Editing a Nanobody Against a Pcc1-like Subunit of the KEOPS Complex

The target is the Pcc1-like subunit of the KEOPS complex from Methanosalsum, or possibly one domain of it. The binder is a nanobody of 116 residues.

Target sequence: MELTSRSIFEISDNSIARYIYDTLLPEIETPVSDRSNVMLFLEDNTLIMTVQSSDIISMRSALNTWLRLIAISYEIFNKLEADSALEI

Starting nanobody sequence: EVQLVESGGGLVQAGGSLGLSCSASGLTFSRYYMGWYRQAPGKQREFVARIGNAGYASYADTVKGRFTISRDNAKNTVYLQMNSLKPEDTAVYYCSSLNVYFEEYWGQGTLVTVSS

A model of the two together, with the target as the first chain:
Amino acid sequence: MELTSRSIFEISDNSIARYIYDTLLPEIETPVSDRSNVMLFLEDNTLIMTVQSSDIISMRSALNTWLRLIAISYEIFNKLEADSALEI
Amino acid sequence: EVQLVESGGGLVQAGGSLGLSCSASGLTFSRYYMGWYRQAPGKQREFVARIGNAGYASYADTVKGRFTISRDNAKNTVYLQMNSLKPEDTAVYYCSSLNVYFEEYWGQGTLVTVSS
């Protein structure tokens, strides 16, 4: 049985959405699993993560991994943005 | 209803360059990953290059540094610029598209022949 999920993130700052897209796509494209497939889409400031897996265990694992990485990337961008603003 | 039409294939000498293009219709182009795959006679279809809907490009190791994928959303077209061509690049090259639901569409292919 194929399971599919879509996680939709409407991010108010397009720069953050772009940063997450550019930062995570290399990580998603590099690791390939026979049990799950992950893709990331960016439409303006809407980030869409799509996961397809063969079972619920693989789905949970993929979601836990990639949602955490999205959150970390968001936090890193905010730290970088704050540092750049102080440099003006 | 979705149609992908490749063009630009032909005969080229080793070391030469060739540009492929793929025109897409019947889809909202900016919402799709676009890609190129190739199949040499007697071999399985293999990944060449892919470009995400927002422009991130990735390549097979065998073509990195020689091939460049790009897209023009205004023209609903994806391109593959192939430089430093080798006889082992000889294949039928297929355009592909993929949406958020993992629905795939394929073109009919265009033949590229690289002579030594």

The site spans two kinds of surface. Target strands supply T4, R6, N37, the run from M39 to E43, I48 and the run from T50 to Q52, while helical residues R18, Y21, L25, P26 and E29 lie alongside. Numbering is sequential along each chain and follows no antibody scheme.

All structures and binding effects described here are computed, not measured. Each variant is compared with the parent sequence, meaning the best design up to that point. The first parent is the starting nanobody, which cannot be placed on the target with confidence.

The R31K+V100N form of the binder is predicted to grip the target far more tightly. A defined pose now appears, with binder K31, in CDR1, resting against target E43. Binder N100, in CDR3, lies against target F41 and I48 and hydrogen bonds to E43 and R6, reaching R6 through its backbone as well. A small amide plausibly suits this spot, where charged groups border a hydrophobic patch, but neither edit can be credited alone. Both are carried forward.

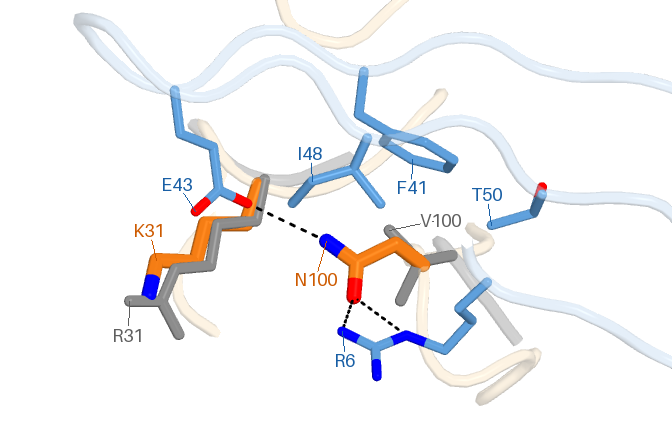
R31K+V100N near target R6, F41, E43 and I48, with old side chains in gray, new ones in orange and target residues in blue. The close-ups each come from a single predicted structure, whose polar contacts are dashed; some don't hold up in repeat predictions, and the text doesn't count them.

With N100Y, the binder likely ranks below the parent sequence. Tyrosine keeps the backbone bond to target R6, a bond to E43 and the contacts with F41 and I48, but its side chain leans on R6 where asparagine made a hydrogen bond. Elsewhere, binder N53 leaves target F41, and hydrogen bonds from binder S58 to E29 and binder Y101 to R6 disappear. The larger ring may unsettle the whole pose, and N100 stays.

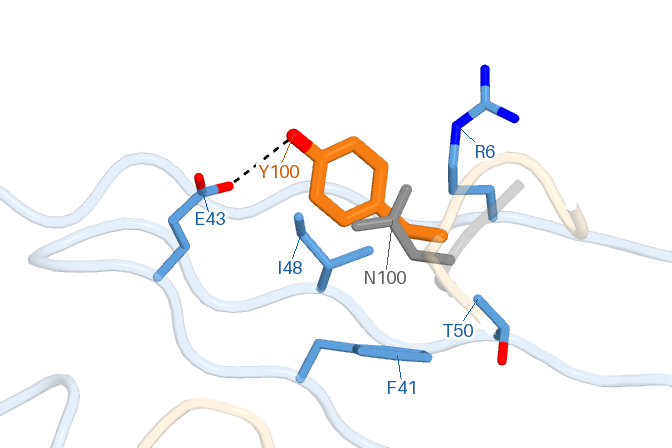
N100Y beside target R6, F41, E43 and I48.

In the models, F102Y looks like a downgrade for binding. Binder F102, in CDR3, covers target T4, R6, T50 and Q52. Tyrosine holds three of these but loses R6, and binder N100 also loses a hydrogen bond to R6. The added hydroxyl seems to shift a ring that fits better without it, so phenylalanine is retained.

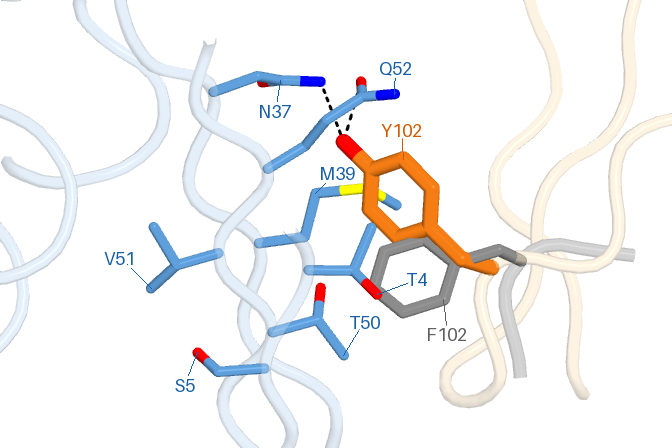
F102Y among target T4, M39, T50 and Q52.

L98P probably makes a far worse binder. Binder L98, in CDR3, sits against target M39, whereas the proline variant has no reliable pose at all. Proline removes a backbone NH and restricts the chain, so the damage may extend beyond one hydrophobic contact to the shape of the loop. The edit is dropped.

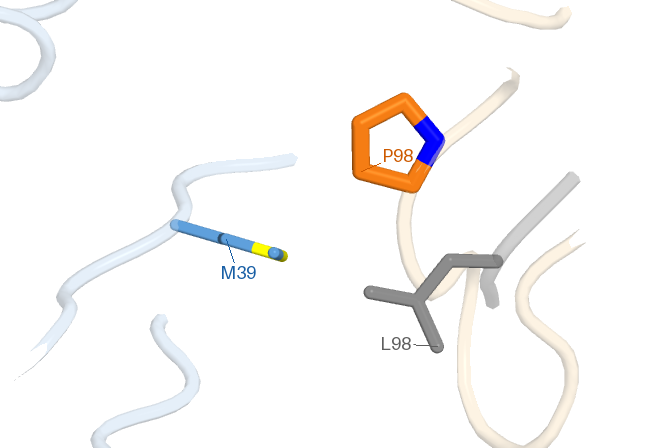
L98P next to target M39.

Relative to the parent sequence, S58R leaves the predicted association about the same. Binder S58, in CDR2, touches and hydrogen bonds to target E29. Arginine might be expected to pair with that acid, but it lies against target P31 instead. Binder R50 gains a hydrogen bond to target N37, while binder N53 loses its contacts with F41 and the L42 backbone, and binder Y101 its bond to R6. The rearrangement brings no net benefit, and serine remains.

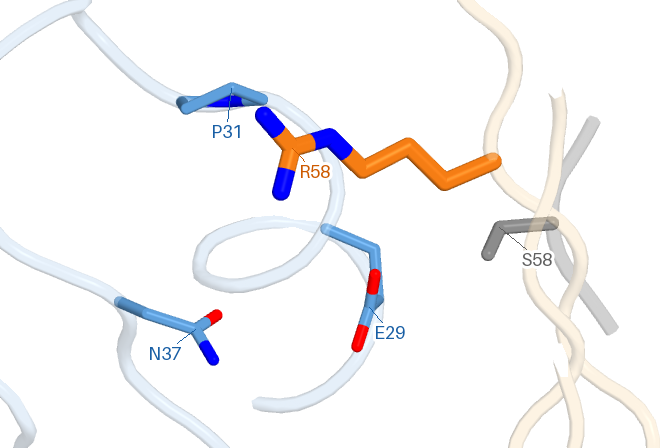
S58R with target E29, P31 and N37.

G52A is a predicted gain for binding. Binder G52, in CDR2, has no steady target contact, and the new methyl group only grazes target Y21 and L25. More happens around it: binder N53 gains a hydrogen bond to Y21, and binder F102 adds contacts with target M39 and V51, although F102 leaves R6 and N100 loses its backbone bond there. Alanine is less flexible than glycine and may steady CDR2, helping the binder settle into a slightly different seat. G52A joins the parent sequence.

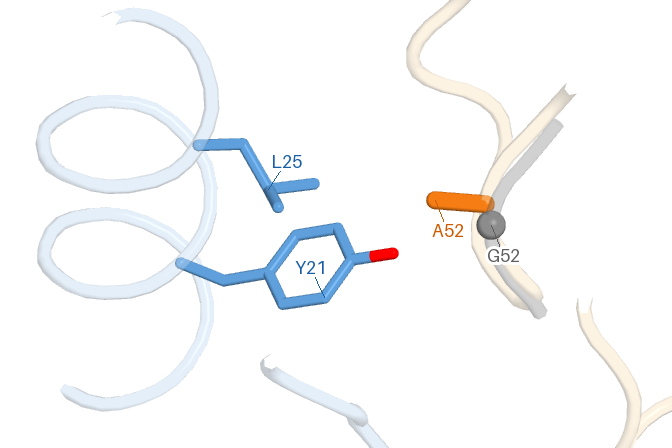
G52A facing target Y21 and L25.

The S58H form of the binder is expected to hold the target less tightly. Where serine hydrogen bonds to target E29, histidine lies against that residue and bonds to its backbone. The ring may be a poorer partner for the acid than a small hydroxyl, although the contacts alone do not make the penalty obvious. Serine is kept.

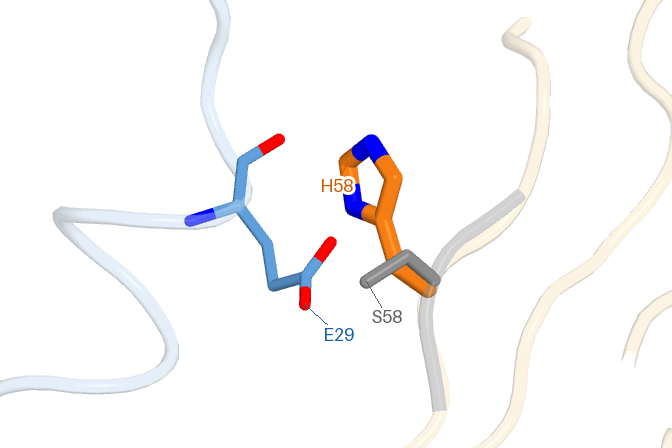
S58H beside target E29.

With R50Y, the binder likely ranks alongside the parent sequence. Binder R50, in CDR2, forms a salt bridge with target E29, while tyrosine finds no lasting partner. The bridge therefore appears dispensable, perhaps because charged groups give up favorable contacts with water in order to pair. With nothing gained, R50 stays.

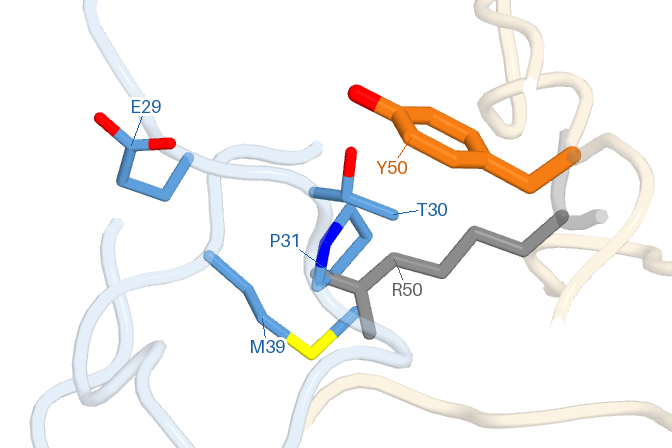
R50Y near target E29, T30, P31 and M39.

Checked computationally, Y56M looks like an even trade. Binder Y56, in CDR2, rests on target L25, P26 and E29. Methionine keeps L25 and P26 and gives up E29, while the backbone of binder G55 gains a hydrogen bond to target Y21. Covering the nonpolar part of the helix seems to matter more than having an aromatic ring. The parent sequence keeps tyrosine.

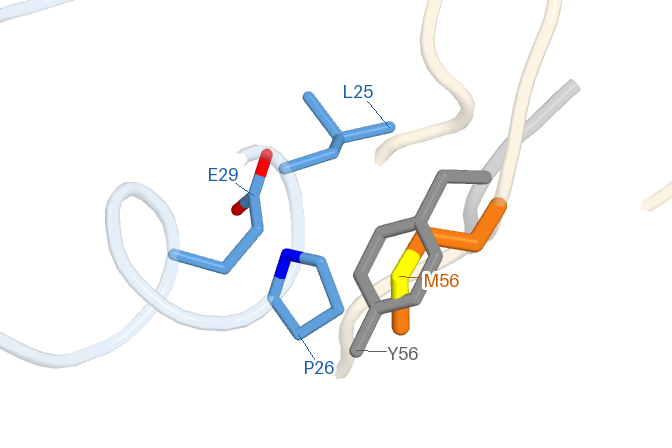
Y56M against target L25, P26 and E29.

A54W+S58N probably yields a much poorer binder. In the parent sequence, binder A54 of CDR2 nestles against target Y21 and L42 and makes backbone hydrogen bonds to R18 and Y21, while S58 bonds to E29. The variant cannot be positioned with confidence. Tryptophan could well be too large for the space alanine occupies, but the two edits are not separated, so this is only a suspicion. Neither is kept.

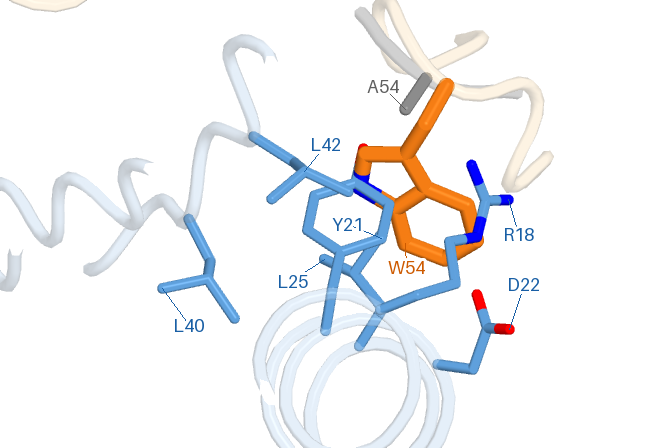
A54W near target R18, Y21, L25 and L42, with the variant laid onto the earlier design's pose.

Compared with the parent sequence, L98I strengthens the modelled association. Both side chains touch target M39, so the contacts do not explain the improvement. Isoleucine branches closer to the backbone and favors extended conformations, which might support the base of CDR3 or fit the methionine more closely. L98I is carried forward.

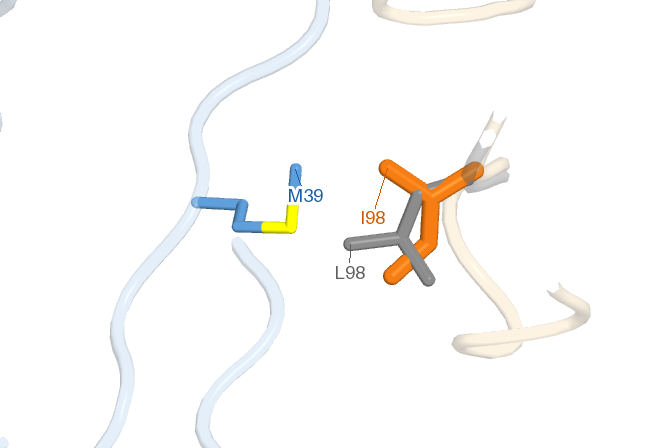
L98I next to target M39.

S58H, now made in the parent sequence carrying I98, is a predicted loss for binding. Histidine touches target E29 without replacing the serine's hydrogen bond, and binder A54 loses contact with target L42. As a single edit, histidine thus falls short in both backgrounds, and S58 remains.

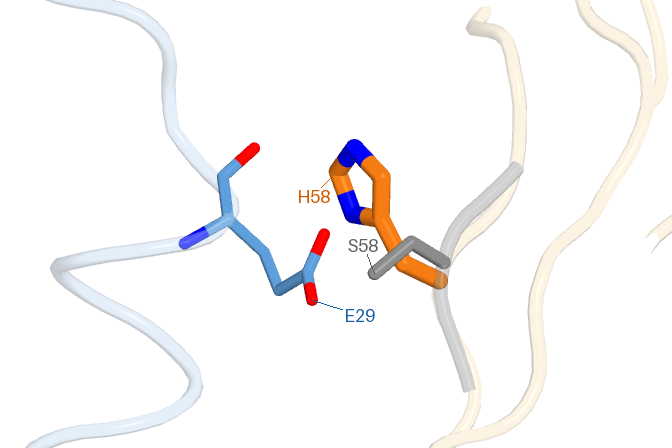
S58H and target E29.

The R50Y+S58H form is predicted to grip about as tightly as the parent sequence. Binder Y50 exchanges the salt bridge to target E29 for contact with V32, H58 has no steady partner, and binder Y56 also leaves E29. Since S58H alone is unfavorable, tyrosine appears to offset it, possibly through V32. The effects of edits need not add, and bonds to E29 are evidently not essential in these models. The pair is not adopted.

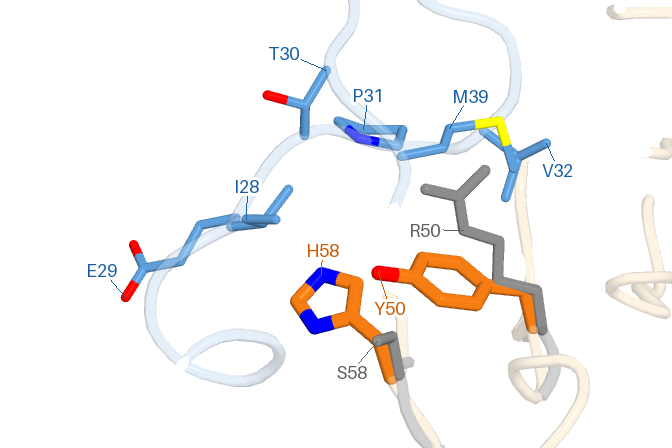
R50Y+S58H near target E29, P31 and V32.

With N100W, the binder likely ranks far below the parent sequence. Binder N100 at this stage touches target F41 and I48 and hydrogen bonds to E43. Tryptophan touches all three but loses the bond, and binder A54 comes away from target L42. As with tyrosine, a bulky side chain here appears to disturb distant contacts, and asparagine is retained.

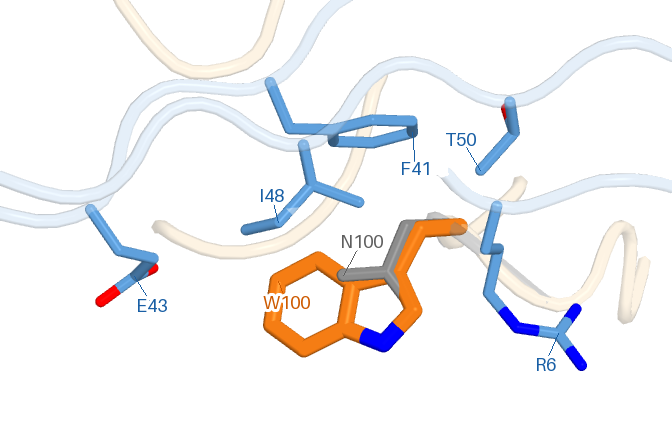
N100W beside target F41, E43 and I48.

By computation, Y33I looks like a step down in binding. Binder Y33, in CDR1, lies across target M39, L40 and F41 and hydrogen bonds to the L40 backbone. Isoleucine preserves the contacts with M39 and F41 but loses L40 entirely. Hydrophobicity alone seems insufficient where tyrosine offers both reach and a hydroxyl for the strand backbone. Y33 stays.

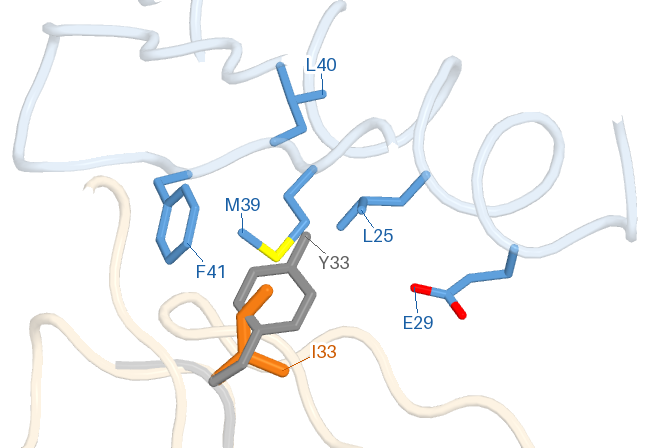
Y33I against target M39, L40 and F41.

N100R+F102Y is probably a far weaker binder. Binder R100 keeps target F41 and I48, forms a salt bridge with E43 and bonds through its backbone to T50. Binder Y102 gains a hydrogen bond to Q52 but loses V51. Further bonds form from binder Y33 to E29 and from binder R50 to N37 and the V38 backbone. However, Y33 no longer lies against L40, and binder N53 loses F41 and the L42 backbone. New polar bonds apparently cannot make up for a poorer fit along this strand. The blame cannot be divided, although F102Y alone was unfavorable in an earlier parent. Both edits are dropped.

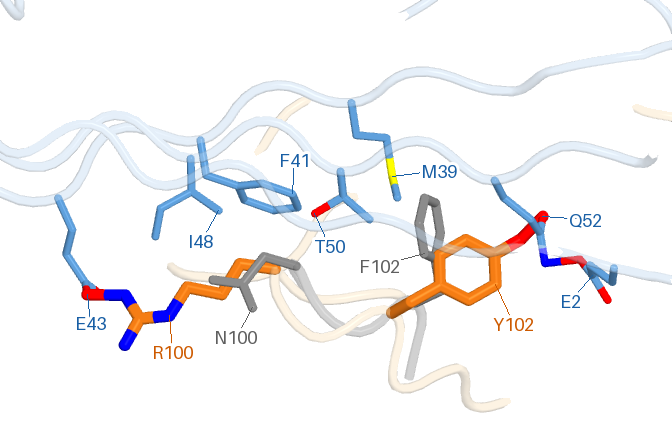
N100R+F102Y among target F41, E43, I48, T50 and Q52.

The best design overall is R31K+G52A+L98I+V100N. It is predicted to bind far better than the starting nanobody, and its modelled interface is moderately confident.

Final nanobody sequence: EVQLVESGGGLVQAGGSLGLSCSASGLTFSKYYMGWYRQAPGKQREFVARIANAGYASYADTVKGRFTISRDNAKNTVYLQMNSLKPEDTAVYYCSSINNYFEEYWGQGTLVTVSS

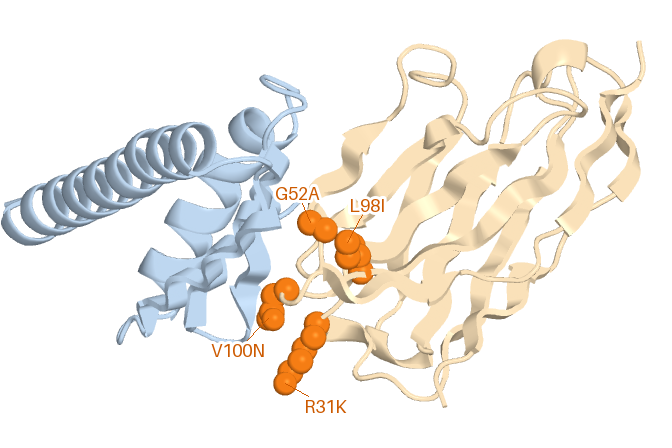
The whole final complex, with the target in pale blue, the binder in pale orange and side chains that differ from the start as orange spheres.

The predictions favor a binder that fits closely along the target strand from M39 to E43. Binder position 33 suits tyrosine, which covers the strand and bonds to the L40 backbone, while N53 bonds to the L42 backbone and to Y21. Position 98 prefers isoleucine against M39. Position 100 suits a compact, polar asparagine between F41, I48 and E43, with K31 forming a salt bridge to E43 nearby. Position 102 favors phenylalanine over T4, M39 and T50 to Q52, while Y101 rests against R6.

On the helical side, the models favor alanine at binder position 52, retain a small A54 whose backbone bonds to target R18 and Y21, and accept either tyrosine or methionine at 56 over L25 and P26. Contacts from R50 and S58 to target E29 are more negotiable. The changes to avoid are proline at 98, large side chains at 100, tyrosine at 102, isoleucine at 33, histidine at 58 on its own, and the A54W+S58N pair. Against this target, the predictions reward preserving the overall fit more than adding bulk or extra polar bonds.